Tuning a nanobody against a WYL domain-containing protein

The starting design is a 122-residue nanobody that sits against the strands and neighboring loops of a WYL domain-containing protein from Prevotellaceae. Every structure and outcome described here is computed, not measured.

Target: MRIFAFELIILLLWKNQRNSFVNLLLARNVDYNYLRLYSLDRIEGVNLTDAHFVLPKDFCAKEYFAEYFGIVLDESVPLQRIVLRADKCHQHYMRTLPLHHSQKEIYACDDYADFELALRPTYDFYMKLMSFGNMIKVLEPKSLQEKIYKWLEKTIEVYK

Starting nanobody: QVQLQESGGGLVQAGGSLRLSCAASGTIRNISFTGWYRQAPGKERELVAGILGSGKPVYADSVKGRFTISRDNAKNTVYLQMNSLKPEDTAVYYCAVTERVGDGDRSYRTYWGQGTQVTVSS

The two are predicted to dock like this:
């Protein structure tokens, strides 16, 4: 069993894909000075210490998560401009359920619509894009196209 | 045909300011995105600030409150005002402009500048 000292920043209620709620805690590990997201379900014991801390004066939870698709946080993944093309049928789904608050429709015709986003394309975003199959194509950036292509090549190899 | 030219980079001490400019050599009719990217050695090129298709600016968290993007449509020029510079801001800065050029598979064309070095010394 590991025991760590944490500075508790914010408690979140997050709704997963199955409409189930998860209680999450954003906290700083005192020893490593990194912010991380912890599931309350995995905490076995809690003790209050006499130690006090001051919340970072510049911290804003809305802004902290604004660059991410969901709760997978990875500071090594840079912010990118992303353009997605949804096919004839899927464009309506994209309008009804935007992927991210930054999503903007930048072009539309009968056959497709293009959507622009600005976010850090972490693993959960990749998985979401892959869930659309061929109904969504990444037009920008090229680096994201290349990562998706490599993922698909490896996926094909699993089924050979 | 259209070329982008960055200017305003250089060496500055931490806490200082720089203003980057990016001028286009021709007319770009259907601008869908304008932005500044940066790339430090060994890292991927990252979006620093952009003007999205909606006209709203977006900023990387690392530069919010310190950097301001703006565009002068009459001069066909985009600017990045960089204040309170830190050594971590050291990188080559590139401007990019995306134009919608038609229908079909290659509907967008992105123009990139050559880049301008920004070096922030402690």
């Amino acid at each position: 069993m590991r025991i760590f000292a944490f500075e508790l920043i914010i408690l979140l209620l997050w709704k997963n894909q199955r409409n189930s709620f998860v209680n999450l805690l954003l906290a700083r590990n005192v020893d490593y000075n990194y912010l991380r997201l912890y599931s309350l379900d995995r905490i076995e014991g809690v003790n209050l210490t006499d130690a006090h801390f001051v919340l970072p004066k510049d911290f804003c939870a809305k802004e902290y998560f604004a660059e991410y698709f969901g709760i997978v946080l990875d500071e090594s993944v840079p912010l990118q401009r992303i353009v997605l093309r949804a096919d004839k049928c899927h464009q309506h789904y994209m309008r009804t359920l935007p992927l991210h608050h930054s999503q903007k429709e930048i072009y539309a015709c009968d056959d497709y619509a293009d959507f622009e986003l600005a976010l850090r394309p972490t693993y959960d975003f990749y998985m979401k894009l892959m869930s659309f199959g061929n109904m969504i194509k990444v037009l920008e950036p090229k680096s994201l196209q290349e990562k998706i292509y490599k993922w698909l090549e490896k996926t094909i190899e699993v089924y050979k | 045909q259209v070329q982008l030219q960055e200017s305003g980079g250089g060496l500055v001490q931490a806490g200082g300011s720089l203003r980057l400019s990016c001028a286009a050599s021709g007319t770009i009719r259907n601008i869908s995105f304008t932005g500044w990217y940066r790339q430090a050695p060994g890292k991927e090129r990252e979006l620093v600030a952009g003007i999205l298709g909606s006209g709203k600016p977006v900023y990387a968290d690392s530069v919010k409150g310190r950097f301001t993007i703006s565009r002068d449509n009459a001069k066909n020029t985009v600017y990045l005002q960089m204040n309170s510079l830190k050594p971590e801001d050291t990188a080559v800065y590139y401007c990019a402009v995306t134009e919608r050029v038609g229908d079909g598979d290659r509907s967008y064309r992105t123009y990139w500048g050559q880049g301008t070095q920004v070096t922030v010394s402690s």

Numbering runs sequentially along each chain, not by an antibody scheme. The nanobody's framework residues E44 to L47 lie along target P78, L79 and Q80. Its CDR1 loop meets target R81, CDR2 meets target K104, E116 and A118, and CDR3 reaches across target R85, Y107, Y112 and D114. Mutations are always in the nanobody, and each variant is built on the best design so far.

The first variant is T98W+G104Q, both in CDR3. T98 rests against target R81, and the G104 backbone hydrogen bonds to target R85 and Y112. Predicted binding is sharply reduced, and no reliable pose emerges. Tryptophan may be too bulky, or the loop may need glycine's flexibility, but the pair cannot separate these possibilities.

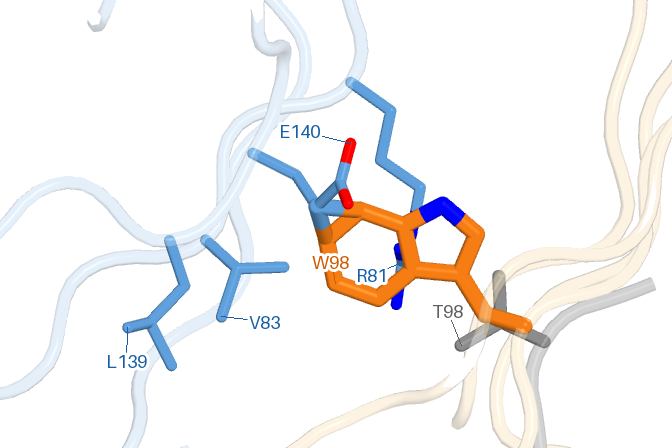
T98W near target R81, V83, L139 and E140, with the old side chain gray, the new one orange and target residues blue. Only one of the repeated predictions is pictured each time, with dashes for its possible hydrogen bonds; some don't hold up in repeat predictions, and the text doesn't count them.

Y59F+S107N changes a CDR2 tyrosine that grazes target E67 and L79, and a CDR3 serine that hydrogen bonds to target R85. Relative to the starting design, the modelled association is far weaker. The nanobody has no dependable placement, so whether either lost hydroxyl matters is unclear.

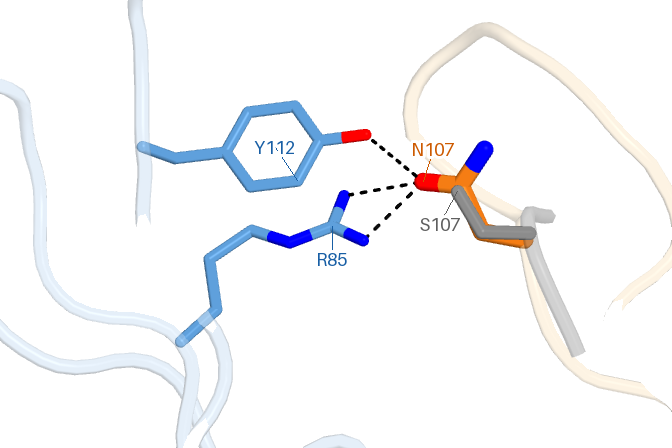
S107N beside target R85 and Y112.

S54Y+S107T alters the same serine along with S54 in CDR2, which lies against target K104. Computed binding drops steeply, again without a trustworthy pose. Threonine keeps a hydroxyl but adds a branch, and tyrosine is much larger than serine, so crowding at either site is plausible.

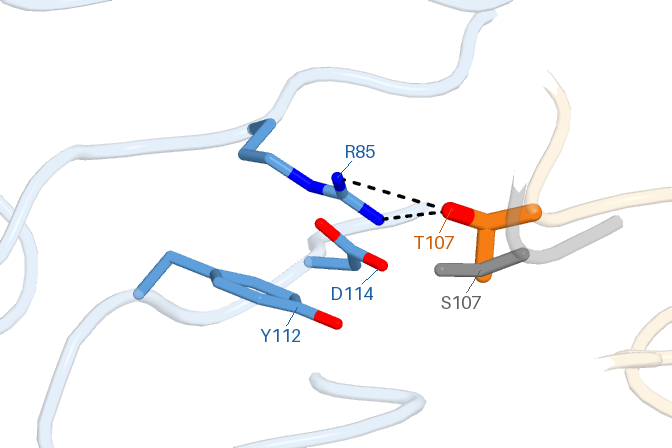
S107T with target R85, Y112 and D114.

In S32A+Y108F, the CDR1 serine only brushes target R81 and E116. Y108 in CDR3 nestles against target I106, D114 and L139 and hydrogen bonds to D114. This variant is predicted to bind far less favorably and finds no convincing position. Phenylalanine cannot make that hydrogen bond, which makes Y108F the likelier cause, though S32A is not ruled out.

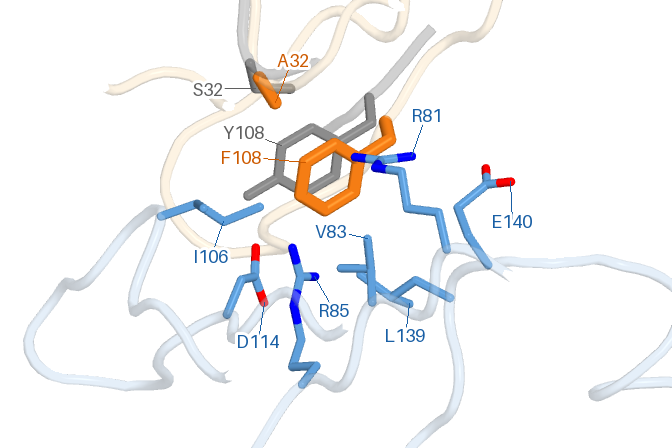
S32A+Y108F laid onto the earlier pose, with target R81, I106, D114 and L139.

L52F replaces a CDR2 leucine that leans on target E116. Expected affinity goes down. The phenylalanine still reaches E116, but nanobody G53 loses its backbone hydrogen bond to that residue, S54 leaves target K104, and L47 leaves target Q80. The larger ring probably pushes the surrounding backbone away.

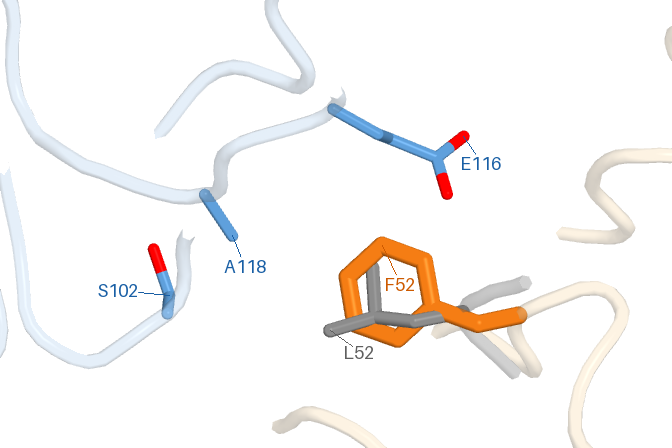
L52F near target S102, E116 and A118.

S54E+D105S changes the serine against target K104 and a CDR3 aspartate in faint contact with target R85. Predicted binding is greatly reduced, with no credible pose. A glutamate beside a lysine sounds attractive, but it may not fit, and removing the aspartate may cost attraction to a positive patch.

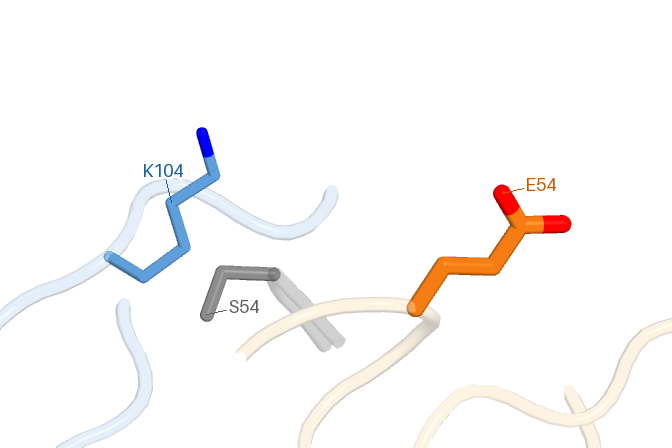
S54E laid onto the earlier pose, beside target K104.

R106D reverses the charge of a CDR3 residue that has no lasting contact with the target. It strengthens the modelled association and becomes the best design so far. The aspartate makes no stable contact either, and nanobody E44 loses a salt bridge to target K147, so the contacts do not explain the gain. Longer-range attraction might, since this loop faces the positively charged target residues R85, K137 and K142.

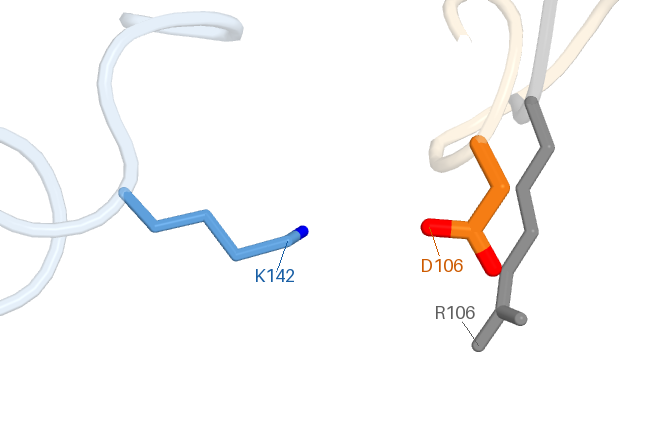
R106D with target K142.

F33L+R100W comes next. F33 in CDR1 lies against target R81. R100 in CDR3 rests on target Y107, hydrogen bonds to Y112 and forms a salt bridge with D114, despite the like charge of target R85 nearby. Computed binding falls heavily, leaving no reliable pose. Losing either the flat ring against R81 or the charge beside D114 could be responsible.

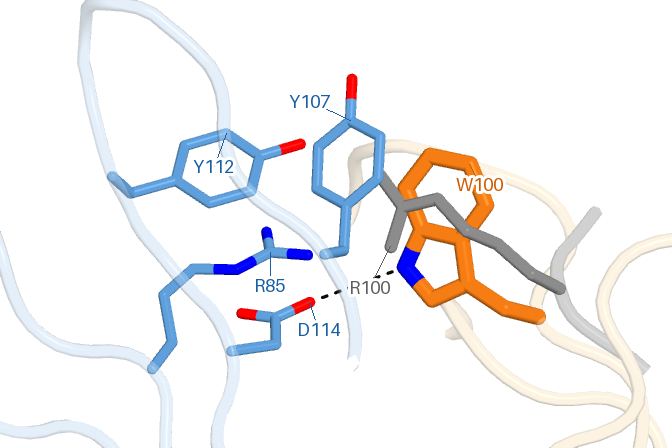
R100W among target R85, Y107, Y112 and D114.

S107G removes the side chain that hydrogen bonds to target R85. The variant is predicted to bind less favorably than the best design so far. The glycine holds no contact, and nanobody D103 also loses a hydrogen bond to target Y112. In this version of the loop, the serine seems to help keep CDR3 in place.

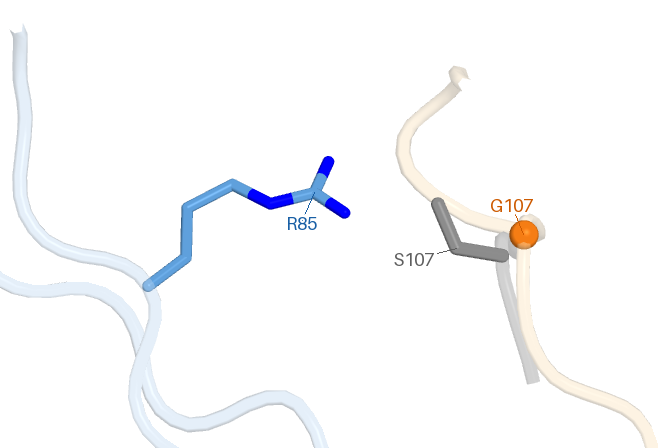
S107G beside target R85.

G53V adds a side chain to the CDR2 glycine whose backbone hydrogen bonds to target E116. Expected affinity declines. The hydrogen bond survives and the valine gains contact with target I106, so the contacts alone do not account for the loss. A branched residue may strain a turn that suits glycine.

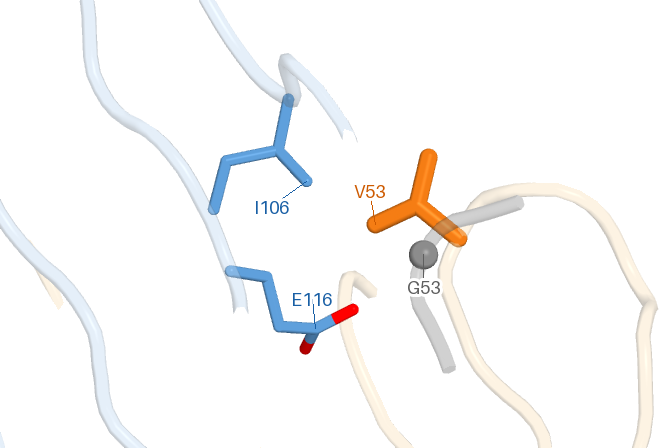
G53V with target I106 and E116.

G102P+D105Y changes two CDR3 residues. G102 makes no regular contact, while D105 by now forms a salt bridge with target K137. Predicted binding is much reduced, and the pose becomes uncertain. Tyrosine cannot supply the charge for that bridge, though proline could also be reshaping the loop.

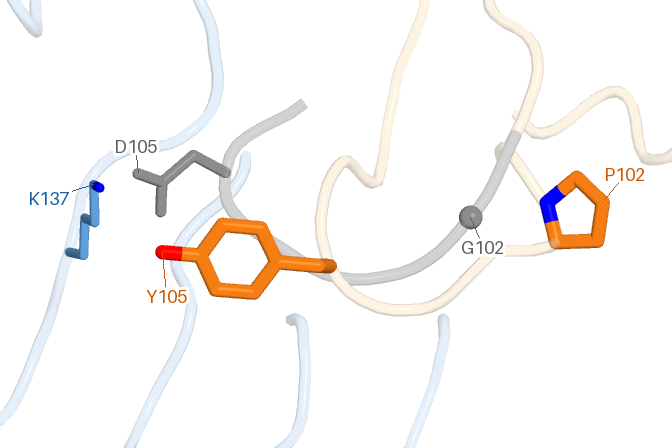
G102P+D105Y laid onto the earlier pose, with target K137.

K56E+P57L changes neighboring CDR2 residues, neither of which keeps in touch with the target. The modelled association strengthens, and both mutations are carried forward. E56 just grazes target K104, while L57 makes no lasting contact. A negative charge may suit that lysine better, or removing proline may relax the loop, and neither mutation can take the credit alone.

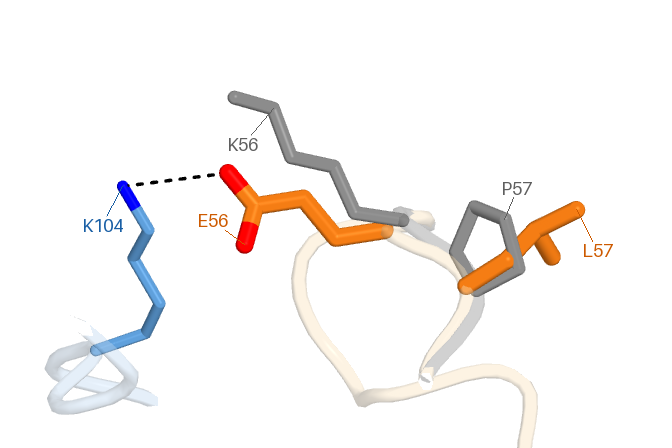
K56E+P57L near target K104.

F33E+L52K puts charges in place of the phenylalanine on target R81 and the leucine on target E116. Computed binding drops a long way, with no dependable placement. Each new charge is opposite to that of the nearby target residue, but the original side chains probably offer a close, nonpolar fit that charge does not replace.

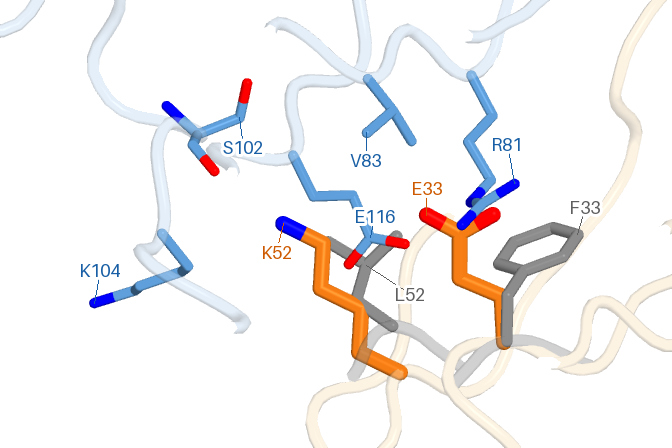
F33E+L52K laid onto the earlier pose, with target R81, K104 and E116.

G102P+S107G combines two mutations seen before, at the CDR3 glycine with no regular contact and the serine bonded to target R85. This variant is predicted to bind more favorably and becomes the best design so far. Neither new residue holds a contact, but nanobody D106 now makes a backbone hydrogen bond to target R85, forms salt bridges with R85 and K137, and rests on L139. Nanobody G104 gives up its bond to R85, and D105 its bridge to K137.

The loop appears to rearrange around D106, perhaps with proline stiffening one part while glycine frees another. S107G alone lowered predicted binding in an earlier design, so its effect seems to depend on the surrounding sequence.

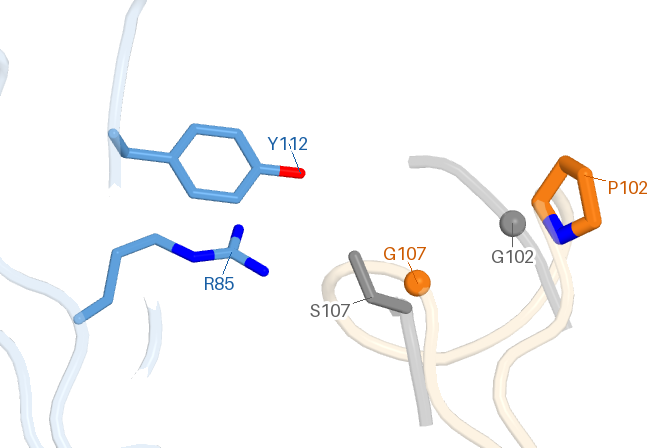
G102P+S107G with target R85 and Y112.

D105N+D106E changes an aspartate that now only brushes target K142, along with the one engaging target R85, K137 and L139. Expected affinity goes down. N105 skims R85, and E106 keeps only light contact with R85 and L139. Nanobody T98 gains contact with target R81, but R100 loses its bridge to target D114. Glutamate may be too long for the site despite its charge, although D105N could contribute.

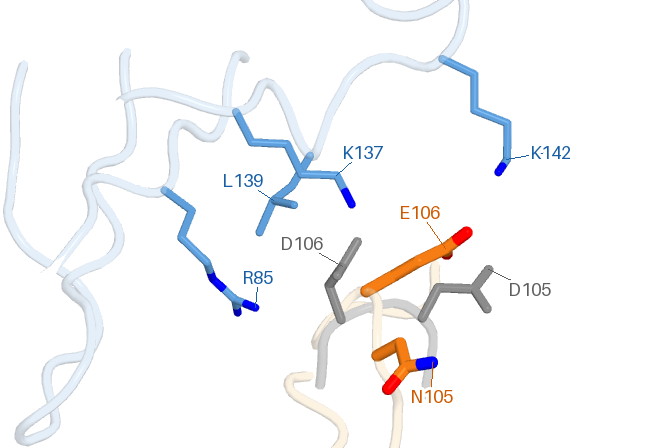
D105N+D106E with target R85, K137, L139 and K142.

G53A+D106R alters the glycine bonded to target E116 and returns the aspartate at target R85 and K137 to arginine. Predicted binding is reduced. A53 keeps its backbone bond and touches target I106, as valine did, while R106 retains only the backbone bond to R85. Elsewhere, nanobody E44 regains target K147, Y108 picks up target V83 and E140, and S54 leaves target K104. Those gains apparently cannot offset a positive charge facing positive residues, possible strain at position 53, or both.

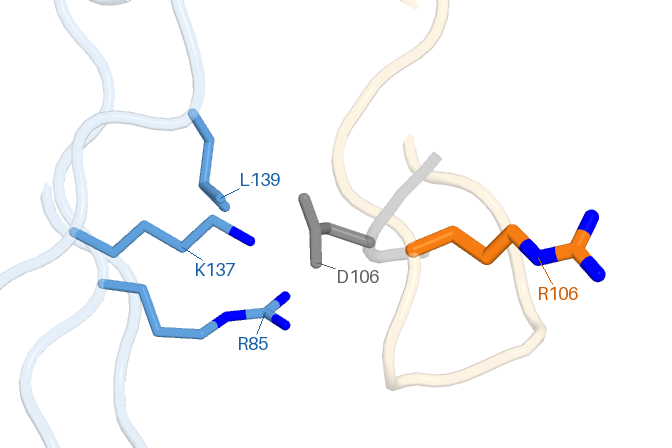
D106R with target R85, K137 and L139.

S32N+R100K changes the serine brushing target R81 and E116, and the arginine engaging target Y107, Y112 and D114. The modelled association is about the same, and the mutations are not kept. N32 gains a hydrogen bond to R81. K100 stays on Y107 and near target R85 but loses the bonds to Y112 and D114. The gain and losses may cancel, or both may matter little.

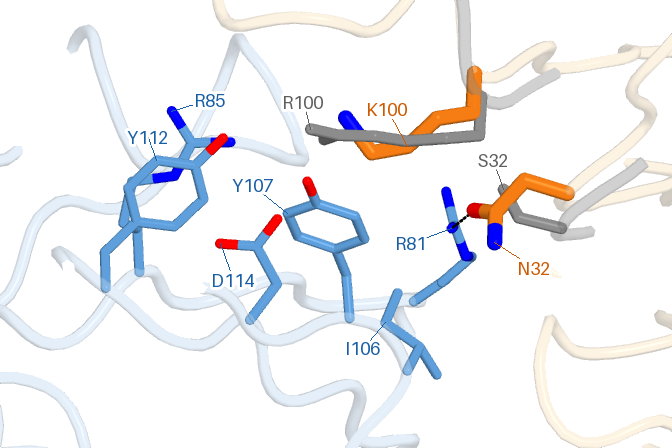
S32N+R100K with target R81, R85, Y107, Y112 and D114.

E56A+D106T removes the negative charges from the glutamate grazing target K104 and the aspartate bridging target R85 and K137. Computed binding drops sharply. A56 holds no contact, T106 keeps only the backbone bond to R85, and nanobody R100 loses its bridge to target D114. The missing salt bridges are the likeliest reason, though E56A may add to the loss.

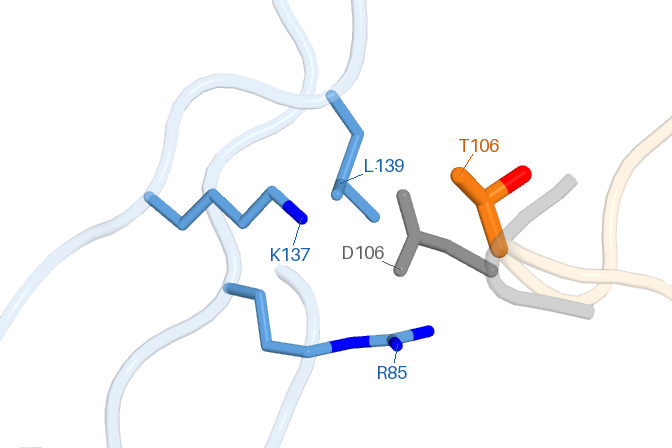
D106T with target R85, K137 and L139.

The best design overall carries K56E+P57L+G102P+R106D+S107G. It is predicted to bind far better than the starting nanobody, and its interface is modelled with confidence.

Final nanobody: QVQLQESGGGLVQAGGSLRLSCAASGTIRNISFTGWYRQAPGKERELVAGILGSGELVYADSVKGRFTISRDNAKNTVYLQMNSLKPEDTAVYYCAVTERVPDGDDGYRTYWGQGTQVTVSS

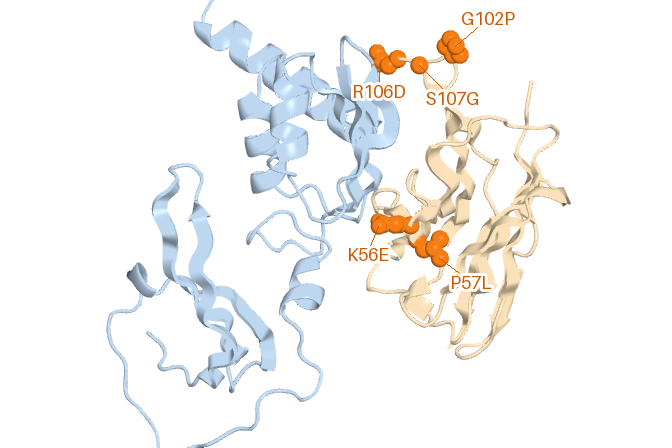
The final complex, with the target pale blue, the nanobody pale orange and the side chains that differ from the start as orange spheres.

Against this target, the predictions favor a short, negatively charged side chain at nanobody position 106, where aspartate meets target R85, K137 and L139. They favor it in a loop that has P102 and G107 together. Variants that put glutamate, arginine or threonine there all fare worse, though each carries a second mutation.

Nearby, they favor the ring and hydroxyl of Y108 against target I106, L139 and D114, and a positive residue at position 100. Arginine makes the fuller set of contacts there, while lysine is tolerated alongside S32N. The rest of the modelled interface rests on the aromatic F33 against target R81, a medium-sized nonpolar L52 and a flexible G53 at target E116, and the small S54 at target K104, with E56 and L57 favored as a pair. Framework residues 44 to 47 along target P78 to Q80, and D61 at target E67, also make contact but were never varied.

The predictions argue against extra bulk at nanobody positions 52 to 54, against exchanging snug nonpolar contacts for charges, and against stripping negative charge from the CDR3 stretch that faces target R85 and K137.